A binder for this NIPSNAP family protein from bacteria faced a mixed chemical problem. The site combined aromatic and aliphatic side chains, which favor burial, with charged and polar groups, which give up water reluctantly unless offered another partner. None of the binders described here was made or tested; their structures and binding effects are all predictions.

Target sequence: MFLELRQYTTNPGQRDNWVQFMEETIIPFQVSKGMVIVGSFRGERERPDATQDENQYVWIRRFESESERERLYKAVYQSDEWVNNIAPRIPAMLDRDKIVVTRIEPTAASVIH

Starting binder sequence: QEERNYSFEELKELLENDPERGVEILRRNPERKREGIEAAKELARRPGGERARPLVVMLMFMGV

Modelled complex:
């Protein structure tokens, strides 16, 4: 068992739209295929200083094994629904070149697992 | 052939002729994802290459 910590940078002004899209479309679709989502977060509220750009979205998926991850990735990302209906909406909201993925395991004190 | 040893031209040929296998290799070898996207874009730019546009979308947003 391991977790994928996924850190995204949304396009300017698009974080609320991205969160809505995640909650109403992407997460329900991925869960319908068997994905386990253990956390969904947005970055801290924008600071008063005008030089900061807070476009951060973070979410965490759980996988039982590499083979389970491979199966679920195929079921989601090679589906007609993803390719034709979901993925085309992403570029307006998200800078895919700024996605950071870290594979992590929970420690004994973690309530996320 | 070893999944990591495909040349750019061999990867492009694989994506053209056996796209399911090509996508599987790129899913298992994420360090080559950018290269796979470029190969798929070259296929889509050919006359009559519109059939490769779903492949470009699939590779660009895999994992999102």
């Amino acid at each position: 068992m391991f977790l994928e910590l996924r850190q995204y940078t949304t396009n300017p002004g698009q974080r609320d739209n991205w969160v809505q899209f995640m909650e109403e479309t992407i997460i329900p679709f991925q869960v319908s295929k068997g994905m386990v989502i253990v956390g969904s977060f947005r970055g801290e509220r924008e600071r008063p200083d005008a030089t900061q750009d807070e476009n951060q979205y973070v979410w965490i998926r759980r996988f039982e094994s590499e083979s389970e991850r491979e199966r679920l990735y195929k079921a989601v990302y090679q589906s007609d629904e993803w390719v034709n209906n979901i993925a085309p909406r992403i570029p307006a909201m998200l800078d895919r070149d700024k996605i950071v993925v870290t594979r992590i395991e929970p420690t004994a004190a973690s309530v996320i697992h | 052939q070893e999944e990591r040893n495909y040349s750019f031209e061999e990867l492009k040929e694989l994506l053209e002729n056996d796209p399911e296998r090509g996508v599987e290799i790129l899913r298992r070898n994420p360090e080559r994802k950018r290269e796979g996207i470029e190969a798929a874009k070259e296929l889509a730019r050919r006359p009559g290459g519109e059939r490769a546009r779903p492949l470009v979308v699939m590779l660009m947003f895999m994992g999102v």

The starting binder met the target mainly through its second helix, its fourth helix and a short C-terminal tail. It served as the initial reference, the best design so far, on which each swap was made and against which it was judged.

With E20Q and P54L engineered into the binder, the target was predicted to find it a looser partner. In the second helix, E20 had formed a salt bridge with target K74, while P54 in the fourth only grazed target V83. Losing the charge pair or the proline's backbone constraint could have been responsible, but the design had no reliable modelled pose to distinguish them.

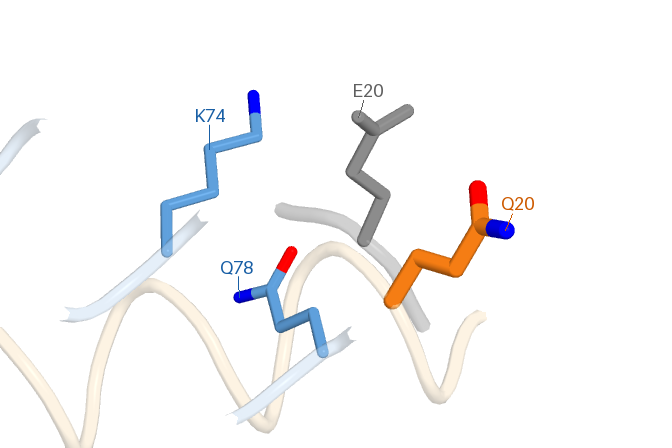
E20Q beside target K74 and Q78, with the old side chain gray, the new one orange and target residues blue. The close-ups each come from a single predicted structure, whose polar contacts are dashed; the discussion ignores those that don't recur across predictions.

Once G22F and G63S were made, the predicted interaction was severely undermined. G22, in the second helix, had no lasting target contact, but the backbone of tail residue G63 had hydrogen-bonded to target R6, R61 and Y77. Glycine permits close approaches and backbone angles that serine may not, although the added phenylalanine could also have disturbed the binder. No dependable pose emerged.

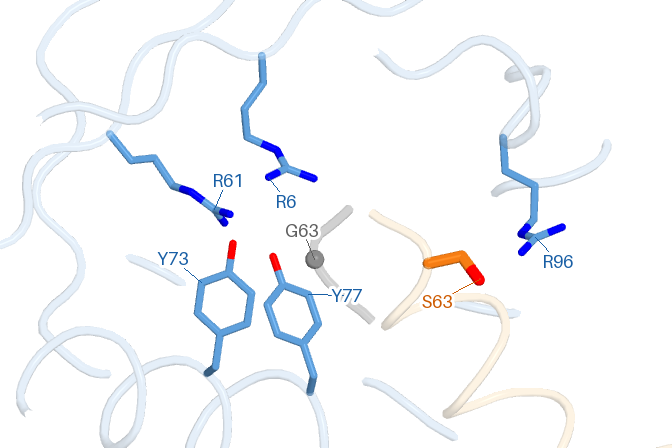
G63S laid onto the earlier pose, with target R6, R61, Y73, Y77 and R96.

When V64D went ahead, the reference remained by far the better predicted binder. The terminal valine had nestled among target Y8, W18, W82 and I90, its backbone hydrogen-bonding to target Q30 and Y77. The variant could not be placed reliably, plausibly because a charged side chain is costly to bury in such a nonpolar pocket.

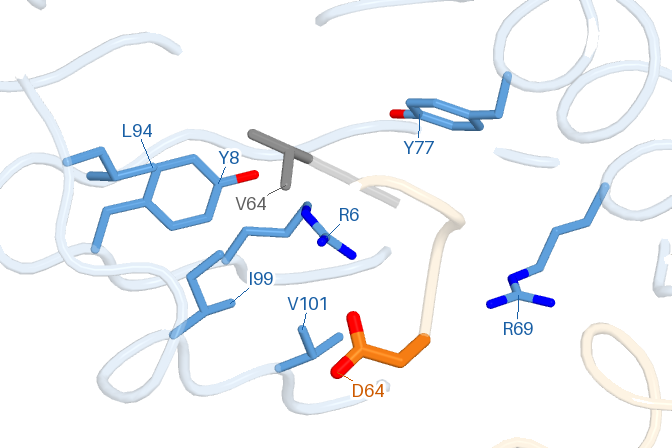
V64D laid onto the earlier pose, with target R6, Y8, R69, Y77, L94, I99 and V101.

For V64E, the computed verdict was a large setback. Glutamate offered one more methylene than aspartate, yet it too gave no trustworthy pose. This suggested that extra reach could not compensate for bringing charge into the valine's pocket.

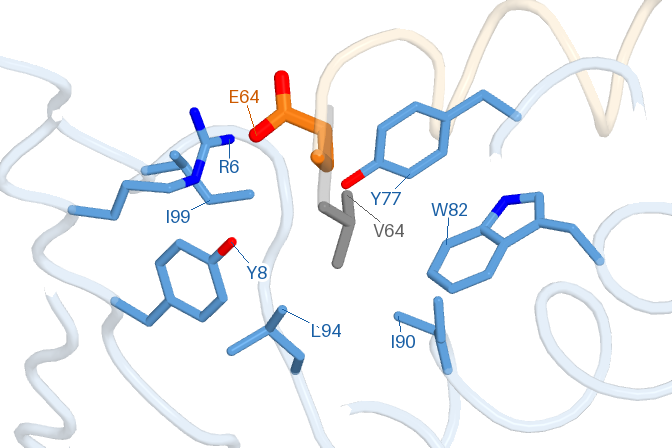
V64E laid onto the earlier pose, with target R6, Y8, Y77, W82, I90, L94 and I99.

Bearing F61D, the binder was predicted to bind less strongly. F61, at the end of the fourth helix, had rested against target A87, I90, P91 and R96. Aspartate might in principle pair with that arginine, but no secure pose was found, and losing the ring's broad nonpolar face probably mattered more.

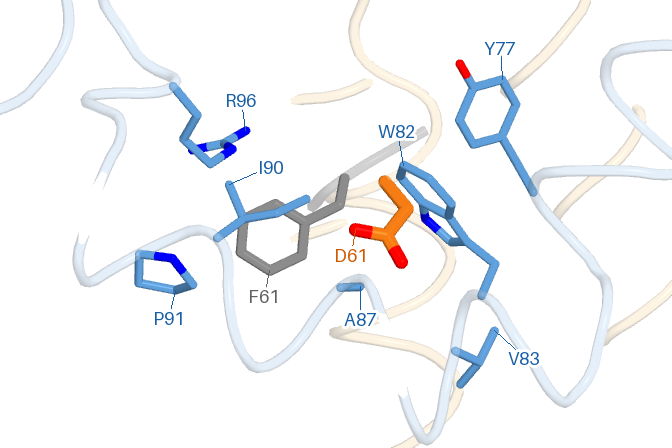
F61D laid onto the earlier pose, with target Y77, W82, V83, A87, I90, P91 and R96.

With F61W built in, the target was expected to find the binder a much tighter partner. Tryptophan touched the same four target residues as phenylalanine. Its larger ring presumably covered them more fully, offering more surface to the proline ring and the arginine side chain. This design became the reference.

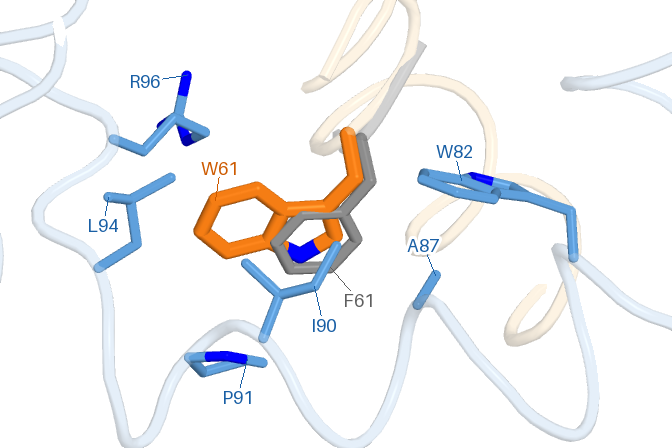
F61W with target W82, A87, I90, P91, L94 and R96.

Once R27F and V64L were introduced, the modelled interaction was weakened. In the second helix, R27 had lain against target Y73 and hydrogen-bonded to target Q78; phenylalanine instead contacted target R69, E70 and Y73. L64 kept the valine's pocket partners and added a backbone hydrogen bond to target R61. Elsewhere, binder K33 came near the like-charged target R96, while the binder's M60 backbone bonded to it. This design alone could not assign the loss to either swap.

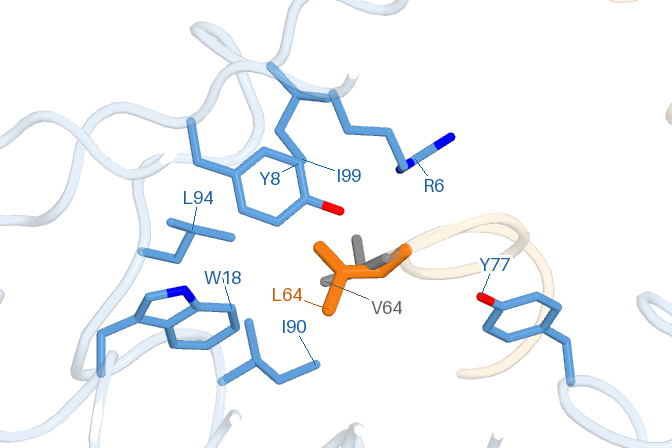
V64L with target R6, Y8, W18, Y77, I90, L94 and I99.

When M58Q went ahead, the reference was roughly matched in predicted binding. M58, in the fourth helix, had packed against target Q78 and V83. Glutamine kept the V83 contact and hydrogen-bonded to the backbone of target Y77. The second helix gained contacts while binder W61 lost touch with target A87, so gains and losses may have cancelled. The swap was not kept.

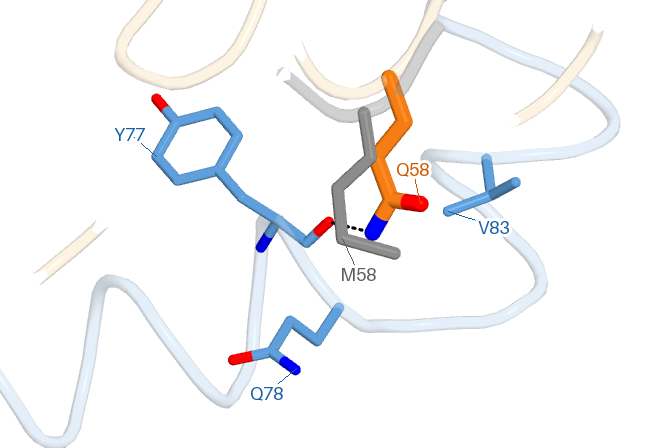
M58Q with target Y77, Q78 and V83.

For R28K, the prediction was an essentially neutral change. R28, in the second helix, had both packed against target E70 and formed a salt bridge with it. Lysine retained only the packing, implying that this bridge contributed little, as is common for ion pairs near water. The reference kept its arginine.

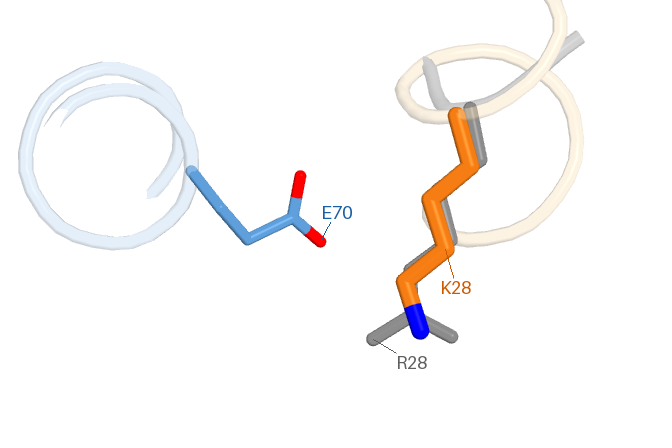
R28K with target E70.

Bearing R27F alone, the binder was predicted to bind more strongly. It surrendered the hydrogen bond to target Q78 but laid a ring against target R69, E70 and Y73. An aromatic face probably suited the tyrosine and the hydrocarbon stretches of its charged neighbors. This design became the reference, and it implicated V64L in the earlier paired loss: leucine, though nonpolar, apparently fitted the pocket less well than valine.

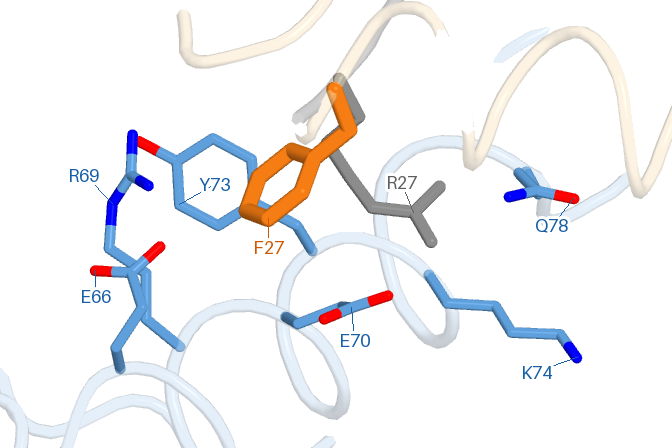
R27F with target E66, R69, E70, Y73, K74 and Q78.

With M58Q engineered into this new reference, the target was predicted to find it a looser partner. Glutamine again bonded to the target Y77 backbone and touched target V83, and binder W61 again lost target A87. This time binder M62 also left target Y73, despite new packing elsewhere. The contacts gave no clear cause, but a swap tolerated beside R27 was evidently less welcome beside F27.

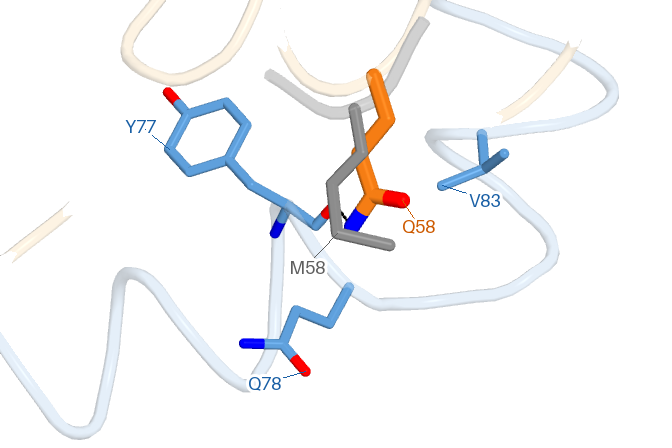
M58Q with target Y77, Q78 and V83.

Once E20S and L59I were made, the predicted interaction was greatly strengthened. Position 20 traded its salt bridge with target K74 for side-chain and backbone hydrogen bonds to target Q78. Position 59, in the fourth helix, had no persistent target contact before or after, though it may have influenced the binder's own packing. Binder F27 shifted its packing from target R69 and E70 to Y77 and Q78, keeping Y73. Neither swap could be credited alone, and both entered the reference.

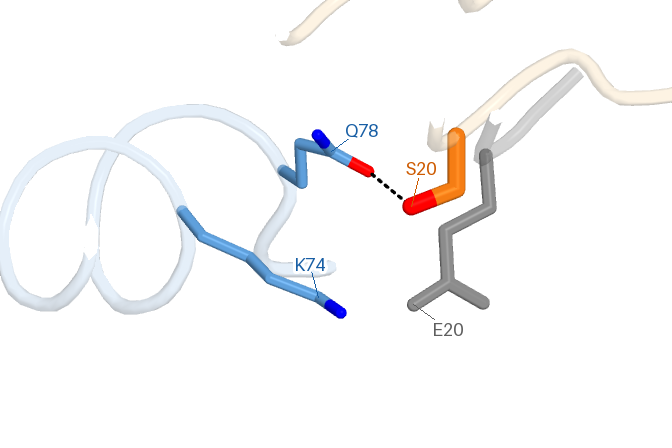
E20S with target K74 and Q78.

When K33Q went ahead, the reference was predicted to be much the better binder. Both lysine and glutamine at this third-helix position only brushed target R96. Removing a positive charge near an arginine might have seemed helpful, and the small contact shifts elsewhere did not explain the loss.

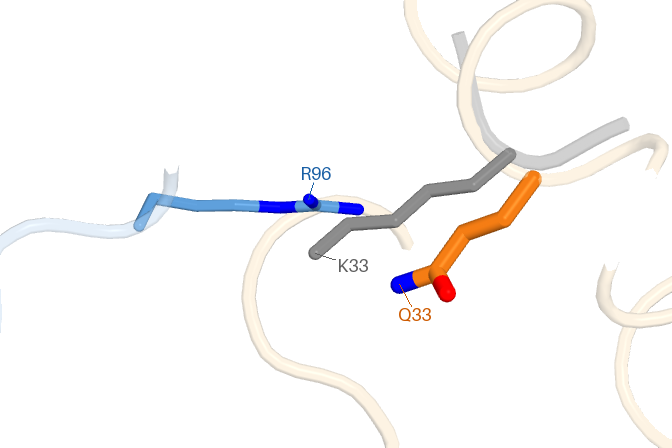
K33Q with target R96.

For F27M, the computed result was a major setback. The ring had packed against target Y73, Y77 and Q78, with a backbone hydrogen bond to target R69. Methionine touched only target E70 and Y73. A flexible nonpolar chain seemed a poor substitute for a rigid, flat face.

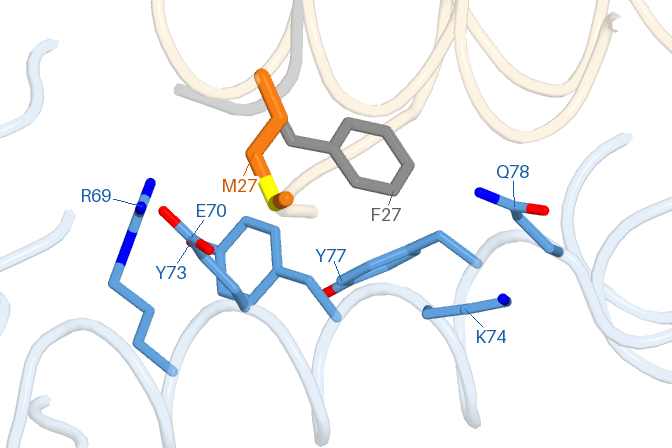
F27M with target R69, E70, Y73, K74, Y77 and Q78.

Bearing I59L and W61F, the binder was expected to bind far less strongly. Both swaps restored starting residues, and the pose became uncertain. A smaller ring against target A87, I90, P91 and R96 was a likely cause, given the earlier gain from tryptophan, but a contribution from position 59 could not be excluded.

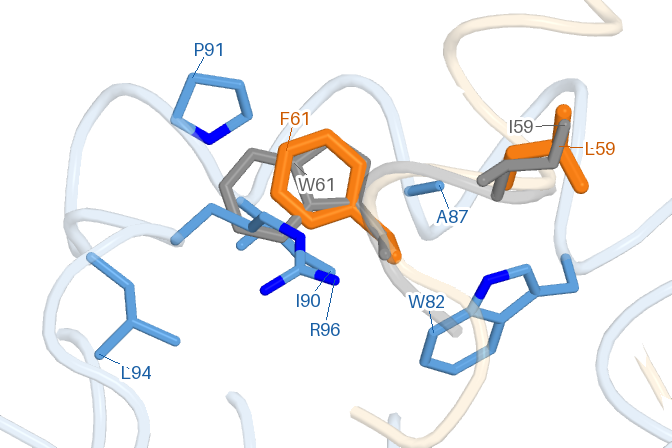
W61F and I59L with target W82, A87, I90, P91, L94 and R96.

With E24F and M58E installed, the target was predicted to find the binder a far looser partner. E24, in the second helix, had formed a salt bridge with target K74, and M58 had covered target Q78 and V83. No convincing pose resulted. Either a bulky ring replacing the ion pair or a charge beside the target's valine could have been at fault.

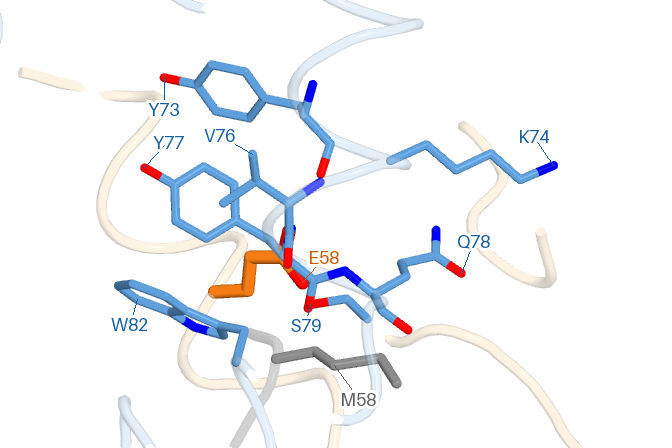
M58E laid onto the earlier pose, with target Y73, K74, V76, Y77, Q78, S79 and W82.

Once E24Q was made, the predicted interaction was preserved at about the reference level. Glutamine gave up the salt bridge but packed against target K74 and hydrogen-bonded to target Q78 and the backbone of target E70. The charge thus appeared dispensable when other polar contacts replaced it. The reference stayed unchanged.

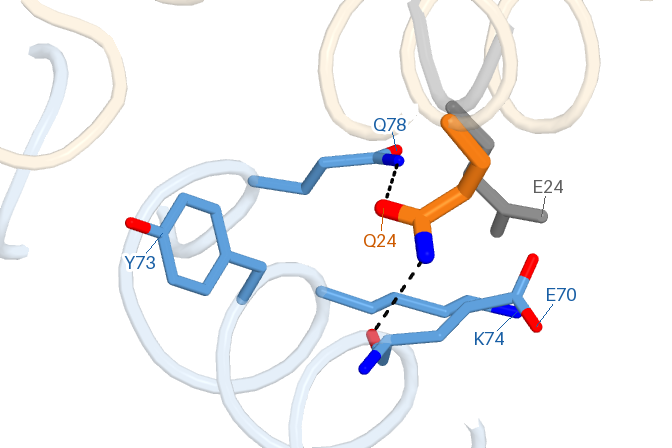
E24Q with target E70, Y73, K74 and Q78.

The best design overall carried E20S, R27F, L59I and F61W. It had a confidently modelled interface and was predicted to bind far better than the starting binder.

Final binder sequence: QEERNYSFEELKELLENDPSRGVEILFRNPERKREGIEAAKELARRPGGERARPLVVMIMWMGV

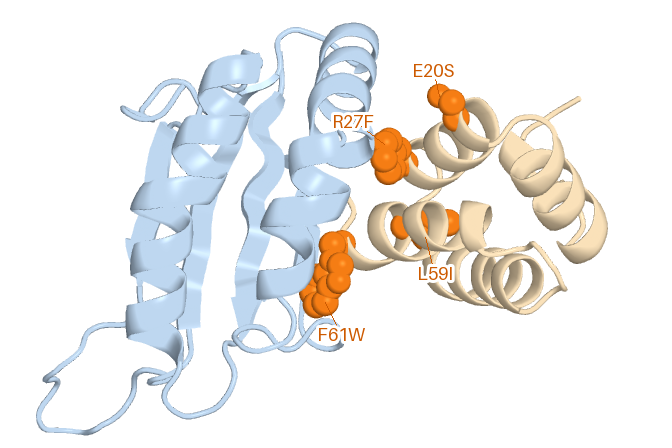
The final complex, with the target pale blue, the binder pale orange and the side chains that differ from the start as orange spheres.

The predictions favored a binder built around two aromatic rings and a closely fitted tail: tryptophan at 61 against target A87, I90, P91 and R96, phenylalanine at 27 against target Y73, Y77 and Q78, and valine at 64 among target Y8, W18, W82 and I90. Methionine remained the safest choice at 58 and glycine at 63, while serine at 20 and isoleucine at 59 were supported as a pair. Lysine at 33 was worth keeping, for reasons unresolved. The salt bridges from binder positions 24 and 28 tolerated conservative swaps. The changes to avoid were acidic side chains at 61 or 64, a smaller ring at 61, methionine at 27 and, probably, extra bulk at 64.